# Antibody Fv substitutions against a clostridial XRE family regulator

The target is an XRE family transcriptional regulator from Clostridia, or possibly one domain of it.

Target sequence: MSIGANTRRLRIEAGLTQATLATQIGIGTSMLCQIERGTKTLTLPLAAEVARVLDCSIYDLLDEEVSKCKTA

Starting Fv, numbered sequentially along each chain: VH: QVQLQQSGAELVKPGASVKLSCTPSGFTSTDLTIQWVKQRPEQGLEWIGRISPRSGSTKYDPKFQGKATITADTSSNTAYLQLSSLTSEDTAVYYCASADIEYSDSIAFLYWGQGTTVTVSS VL: DIEMTQSPSSLGVSVGEKVTMSCKSSQNLAVANGNKYPLAWYQQKPGQSPKLLIYWASTRQSGVPDRFTGTGSGTDFTLTISSVKAEDLAVYYCQQGYVTRPTFGAGTKLELK

All structures and binding effects described here are computed predictions, not laboratory measurements.

## The light-chain loops

The first candidate changes VL Tyr98 to Glu in CDR-L3, and the predicted effect is negative. The tyrosine lies against target Arg52 and hydrogen bonds to it through its own backbone. Glutamate might seem a natural partner for arginine, but this candidate cannot be placed reliably on the target, which suggests that the ring is more useful here than an opposite charge. The starting design remains the parent.

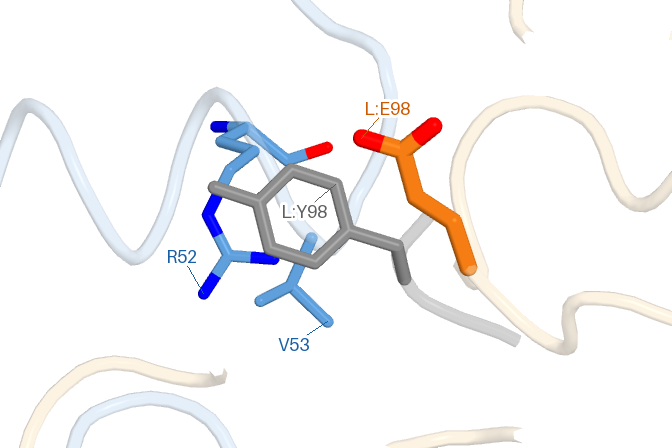
VL Tyr98 to Glu, overlaid on the parent's pose near target Arg52 and Val53, with the old side chain gray, the new one orange and target residues blue. Throughout, dashed lines are the polar contacts of just the one model drawn; the description keeps to bonds found in a majority of the models.

Changing VL Tyr37 to Asn in CDR-L1 is expected to enhance affinity. Neither residue has a lasting contact with the target, and nearby VL Ala32 loses its packing against target Ile25, so the contacts do not explain the gain. This candidate becomes the parent.

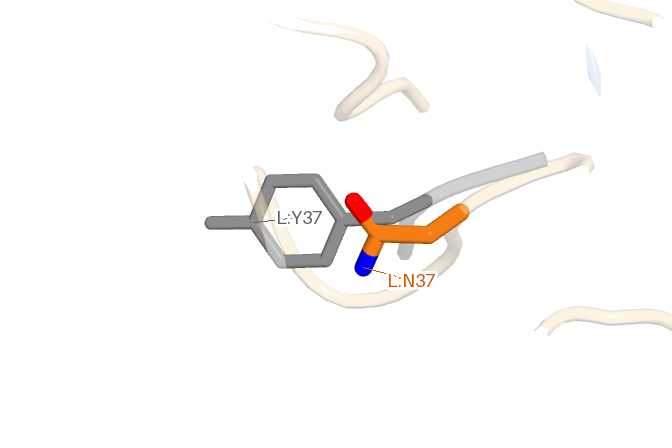
VL Tyr37 to Asn, with no target residue near enough to show.

## The heavy-chain loops around target Glu13 and Ala14, and the Arg52 contact

VH Arg50 to Met, in CDR-H2, gives a poorer predicted binder and is not kept. Methionine rests against target Ala14 as arginine does, but the surrounding hydrogen bonds shift. VH Thr33 loses its bonds to the backbone of target Ile12 and Glu13, and VH Ser55 loses its bond to that glutamate. New bonds from VH Ser52 to the target Ile12 backbone and from VH Asp105 to target Thr23 apparently do not compensate.

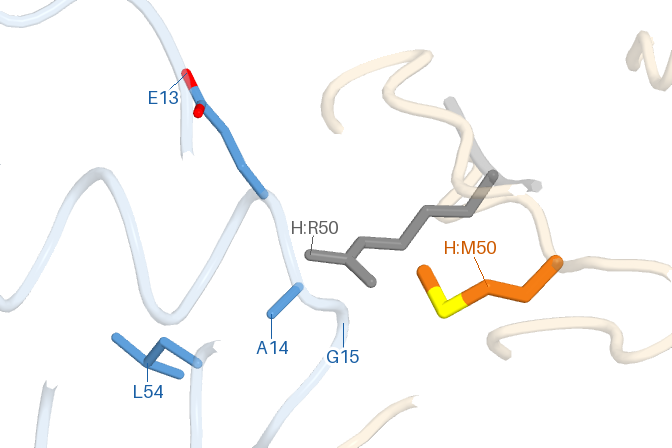
VH Arg50 to Met beside target Glu13, Ala14, Gly15 and Leu54.

Two CDR-H3 substitutions, VH Ala99 to Arg and VH Ser106 to Gly, are together predicted to be advantageous. Alanine only grazes target Gly15, whereas the longer arginine hydrogen bonds to the backbone of target Ala14 and lies against target Leu16. Glycine turns a marginal contact with target Thr20 into a hydrogen bond from its own backbone, perhaps by letting the loop approach more closely. VH Arg50 also moves from target Ala14 to Glu13, whose backbone it now bonds. Neither substitution can be credited alone, and both are carried forward.

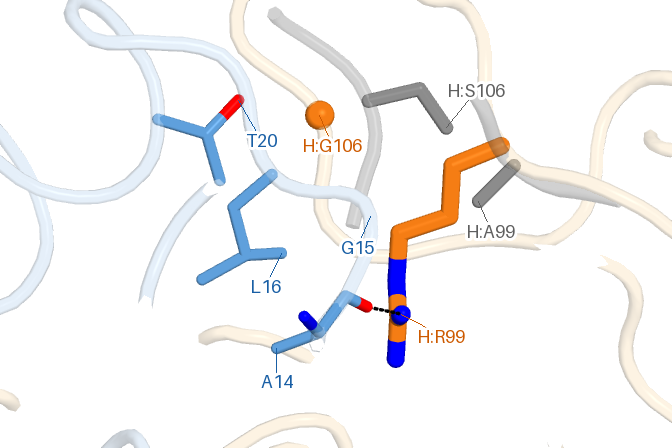
VH Ala99 to Arg and VH Ser106 to Gly with target Ala14, Gly15, Leu16 and Thr20.

Combining VH Arg99 to Asp with VH Ile101 to Tyr produces a large predicted loss, so the parent stands. Tyrosine makes fuller contact with target Thr17 than isoleucine does, but aspartate keeps neither of the arginine's contacts. Its short, acidic side chain cannot donate a hydrogen bond to a backbone carbonyl, a plausible part of the cost. VH Thr33 also loses its bond to target Ile12 and its packing against target Ala14 and Gly15.

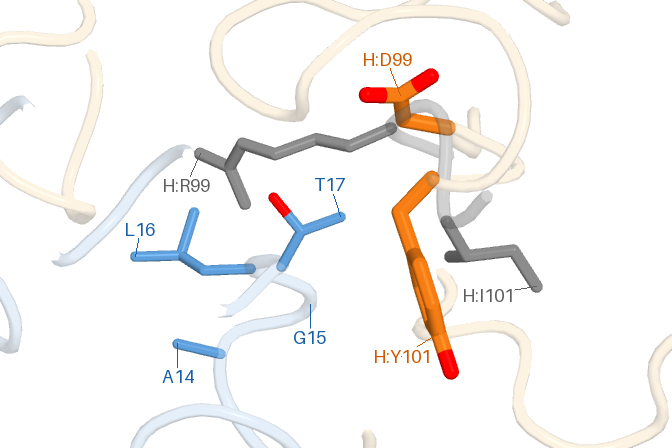
VH Arg99 to Asp and VH Ile101 to Tyr along target Ala14 to Thr17.

VL Tyr98 to Trp is predicted to be tolerated, with no clear change. Tryptophan preserves both the backbone hydrogen bond and the packing with target Arg52, as might be expected if either ring can offer the arginine a flat surface. The parent retains tyrosine.

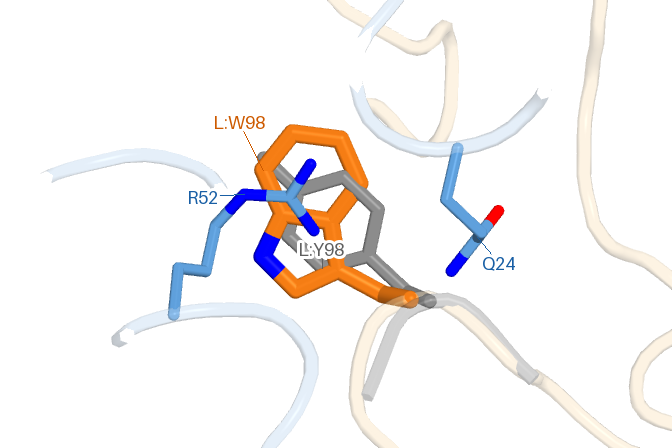
VL Tyr98 to Trp near target Gln24 and Arg52.

In CDR-H2, VH Ser52 to Ile is expected to reduce affinity sharply and is not adopted. Isoleucine still touches target Glu13, but VH Thr33 loses its hydrogen bonds to the backbone of target Ile12 and Glu13, along with its packing against target Ala14. The bulky, branched side chain may hold this stretch of the target away from CDR-H1.

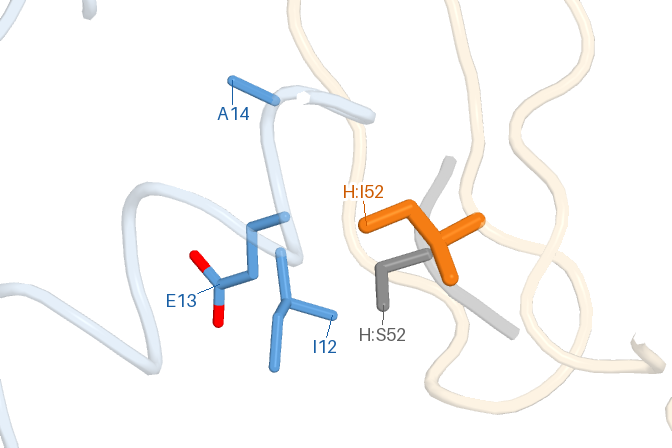
VH Ser52 to Ile beside target Ile12, Glu13 and Ala14.

For VL Tyr98 to Asp, the predicted effect is strongly negative, and tyrosine stays. The parent's packing and hydrogen bond with target Arg52 give way to a complex too uncertain to interpret. Both acids now fare poorly where tryptophan is tolerated, supporting the inference that this position needs a broad ring more than a negative charge.

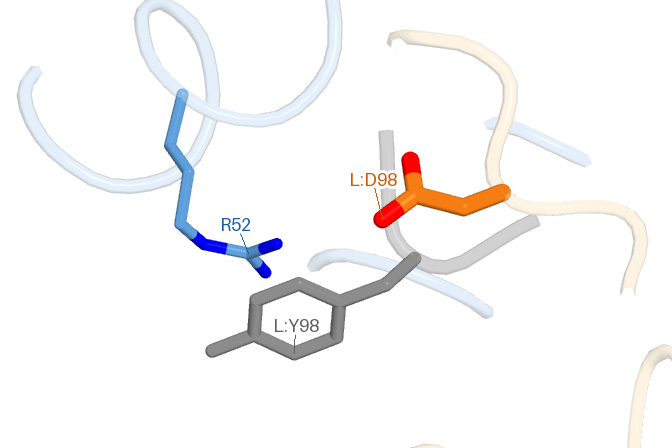
VL Tyr98 to Asp next to target Arg52.

## CDR-H3, CDR-L3 and the adjoining loops

The pairing of VH Asp105 to Leu with VL Tyr98 to Phe leaves predicted binding about the same, and neither is carried forward. Leucine gives up the aspartate's hydrogen bond to target Thr23 and only brushes target Thr20. Phenylalanine keeps both interactions with target Arg52. Unless opposing effects cancel, neither the aspartate's bond nor the tyrosine hydroxyl contributes much.

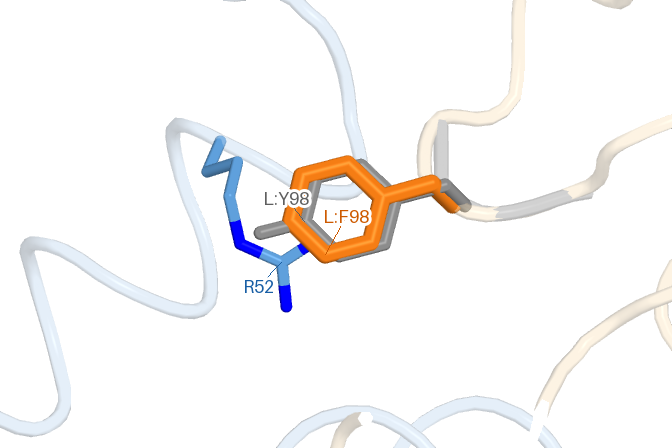
VL Tyr98 to Phe next to target Arg52.

A candidate with VH Arg99 to Ser and VH Ser104 to Met is a poorer predicted binder and is set aside. The arginine's contacts with target Ala14 and Leu16 vanish, as does the faint contact of VH Ser104 with target Thr17 and Thr20. VH Arg50 slips back from target Glu13 to Ala14, and VH Gly106 loses its bond to target Thr20. This undoes the arrangement that arrived with VH Arg99, pointing to a role for that arginine, although the methionine may share the blame.

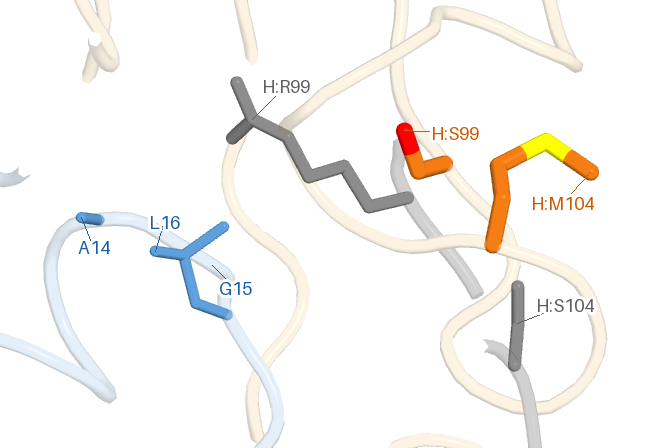
VH Arg99 to Ser and VH Ser104 to Met with target Ala14, Gly15 and Leu16.

VH Arg50 to His together with VL Thr100 to Glu is predicted to be damaging, leaving the parent in place. The shorter histidine scarcely reaches target Glu13 and loses the bond to its backbone. Glutamate keeps the main-chain pairing with target Val53, but lacks the threonine's additional bond to that backbone and its contact with target Leu16. A carboxylate probably suits this largely nonpolar patch poorly, though the two effects cannot be separated. A new bond from VH Lys59 to the target Leu54 backbone does not offset them.

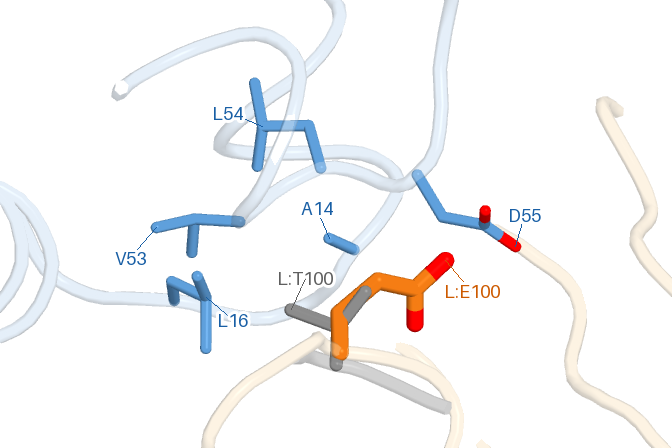
VL Thr100 to Glu among target Ala14, Leu16, Val53, Leu54 and Asp55.

The substitutions VH Arg50 to Lys and VH Ile107 to Val bring a predicted loss and are not retained. Lysine keeps the bond to the target Glu13 backbone but no longer packs against that residue, and the smaller valine only skims target Gln24, where isoleucine makes full contact. VH Thr33 loses contact with target Ala14, while VL Ala32 regains target Ile25. Side-chain size and shape seem to matter at one or both sites, even when chemical character is conserved.

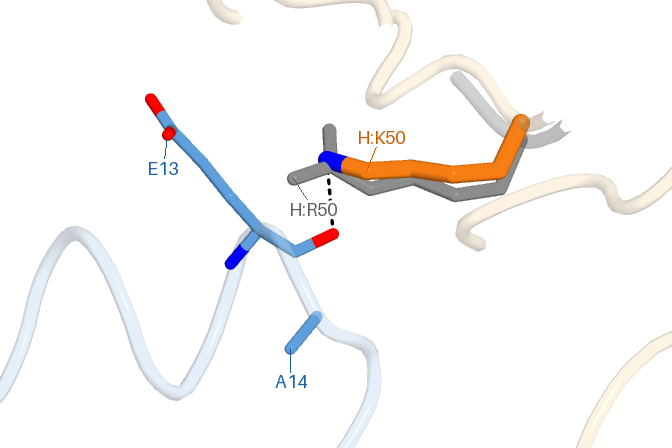
VH Arg50 to Lys beside target Glu13 and Ala14.

With VH Asp105 to Asn and VL Val31 to Met, the candidate is a far poorer predicted binder and is dropped. In the parent, the aspartate bonds to target Thr23 and the CDR-L1 valine rests against target Gln24. No dependable binding geometry emerges for the candidate. Because leucine at VH 105 is tolerated in an earlier pair, suspicion falls on the longer methionine, but neither substitution is tested alone.

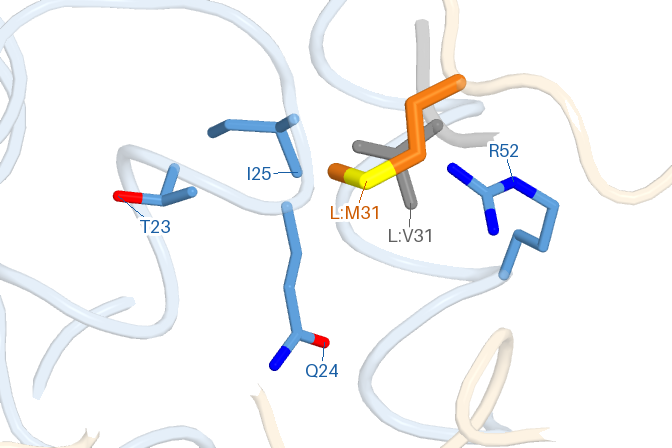
VL Val31 to Met near target Thr23, Gln24, Ile25 and Arg52.

Introducing VH Asp105 to Pro with VL Val99 to Thr yields a predicted gain, and both enter the parent. Proline gives up the bond to target Thr23, threonine lies against target Arg52 as valine does, and VL Thr100 loses contact with target Leu54. These contacts do not account for the improvement. Proline might stiffen CDR-H3 in a useful shape, or threonine might better suit the polar surroundings of the arginine.

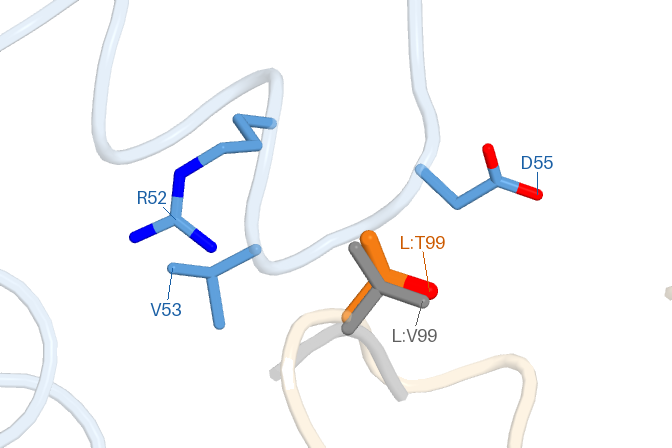
VL Val99 to Thr near target Arg52, Val53 and Asp55.

## CDR-H1 and the base of CDR-H3

VH Thr33 to Leu is expected to reduce affinity, so threonine remains. Leucine still covers target Ala14 and Gly15 but has no hydroxyl for the bonds to the backbone of target Ile12 and Glu13. That glutamate also loses its packing with VH Arg50 and VH Ser55 and its hydrogen bond to the serine, suggesting that the larger side chain disturbs the neighboring fit.

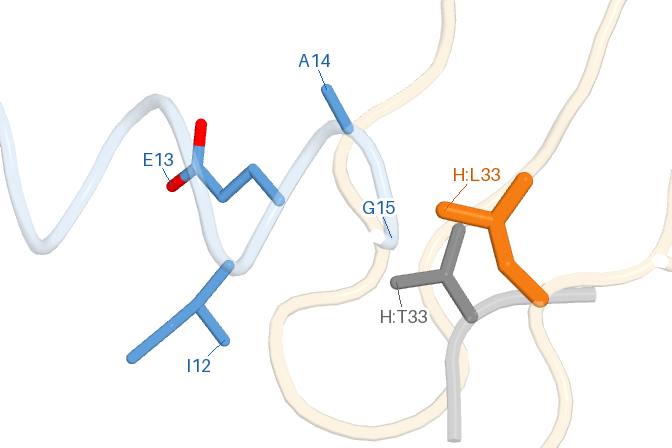
VH Thr33 to Leu along target Ile12 to Gly15.

Joining VH Gln35 to Ile with VH Ile107 to Arg is predicted to be severely damaging, and neither is kept. The parent's glutamine lightly touches target Ala14, and its isoleucine sits against target Gln24. The candidate's position on the target is unresolved, so new contacts cannot be assigned. A long, charged side chain may fit poorly at VH 107, or the glutamine may support the surrounding loops.

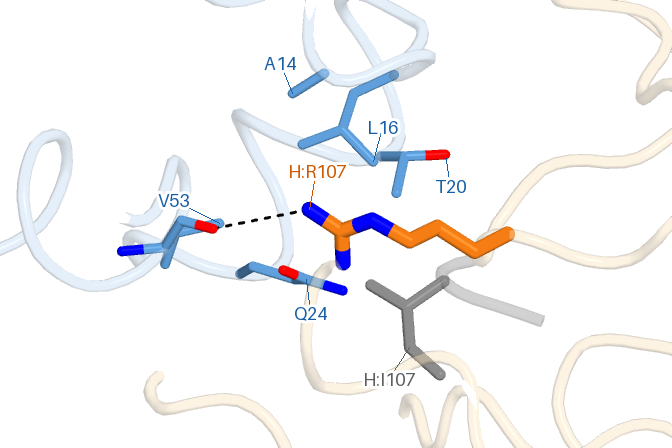
VH Ile107 to Arg among target Ala14, Leu16, Thr20, Gln24 and Val53.

The predicted effect of VH Thr33 to Val is neutral, and the parent is unchanged. Valine loses the same hydrogen bonds as leucine, but packs against target Glu13 as well as Ala14 and Gly15. Elsewhere, VH Arg50 stops packing against target Glu13, and VL Thr100 against target Ala14. Since valine closely matches threonine in shape, a compact, beta-branched side chain appears more important here than the hydroxyl.

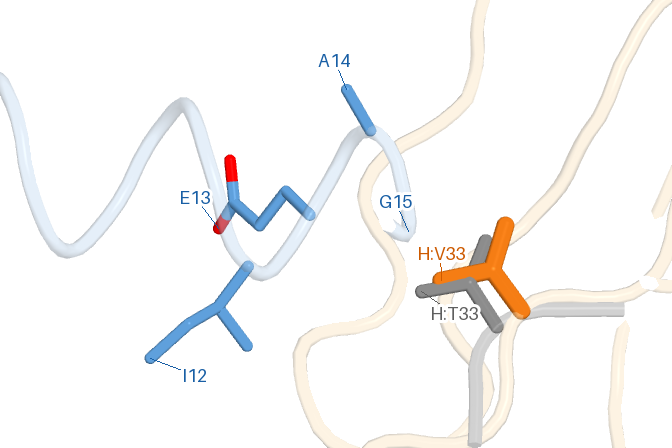
VH Thr33 to Val along target Ile12 to Gly15.

## The whole interface

The best design carries VH Ala99 to Arg, VH Asp105 to Pro, VH Ser106 to Gly, VL Tyr37 to Asn and VL Val99 to Thr. It is a far better predicted binder than the starting Fv, and its interface is modelled with confidence.

Final Fv: VH: QVQLQQSGAELVKPGASVKLSCTPSGFTSTDLTIQWVKQRPEQGLEWIGRISPRSGSTKYDPKFQGKATITADTSSNTAYLQLSSLTSEDTAVYYCASRDIEYSPGIAFLYWGQGTTVTVSS VL: DIEMTQSPSSLGVSVGEKVTMSCKSSQNLAVANGNKNPLAWYQQKPGQSPKLLIYWASTRQSGVPDRFTGTGSGTDFTLTISSVKAEDLAVYYCQQGYTTRPTFGAGTKLELK

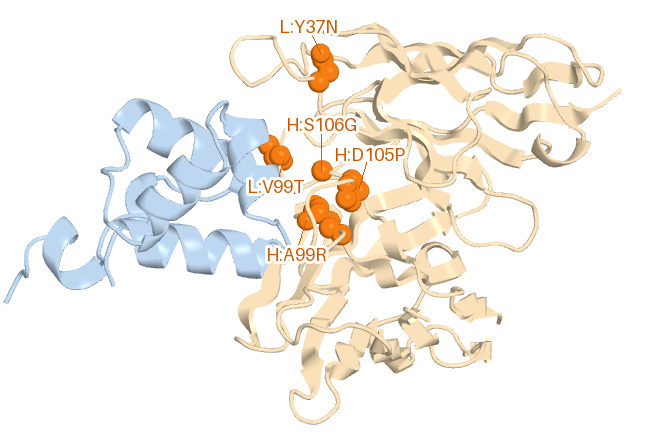
The final complex, with the target pale blue, the binder pale orange and side chains that differ from the start shown as orange spheres.

The predictions favor a binder that closely follows target Ile12 to Leu16, where a helix ends and exposes its backbone. Arginines at VH 50 and VH 99 supply long hydrogen-bond donors, alongside a compact threonine or valine at VH 33 and a small serine at VH 52. Along target Arg52 to Asp55, they favor an aromatic ring at VL 98 and threonine at VL 100, while VH Lys59 and VL Arg101 form salt bridges with target Asp55. Branched nonpolar residues, VL Val31 and VH Ile107, flank target Gln24. Positions with little direct contact also deserve attention, as VL Asn37 shows.

The predictions disfavor acids at VL 98, added bulk at VH 33 or VH 52, and methionine at VH 50. With less certainty, because the evidence comes from paired substitutions, they also disfavor histidine or lysine at VH 50, short side chains at VH 99, charge at VL 100 or VH 107, and methionine at VL 31.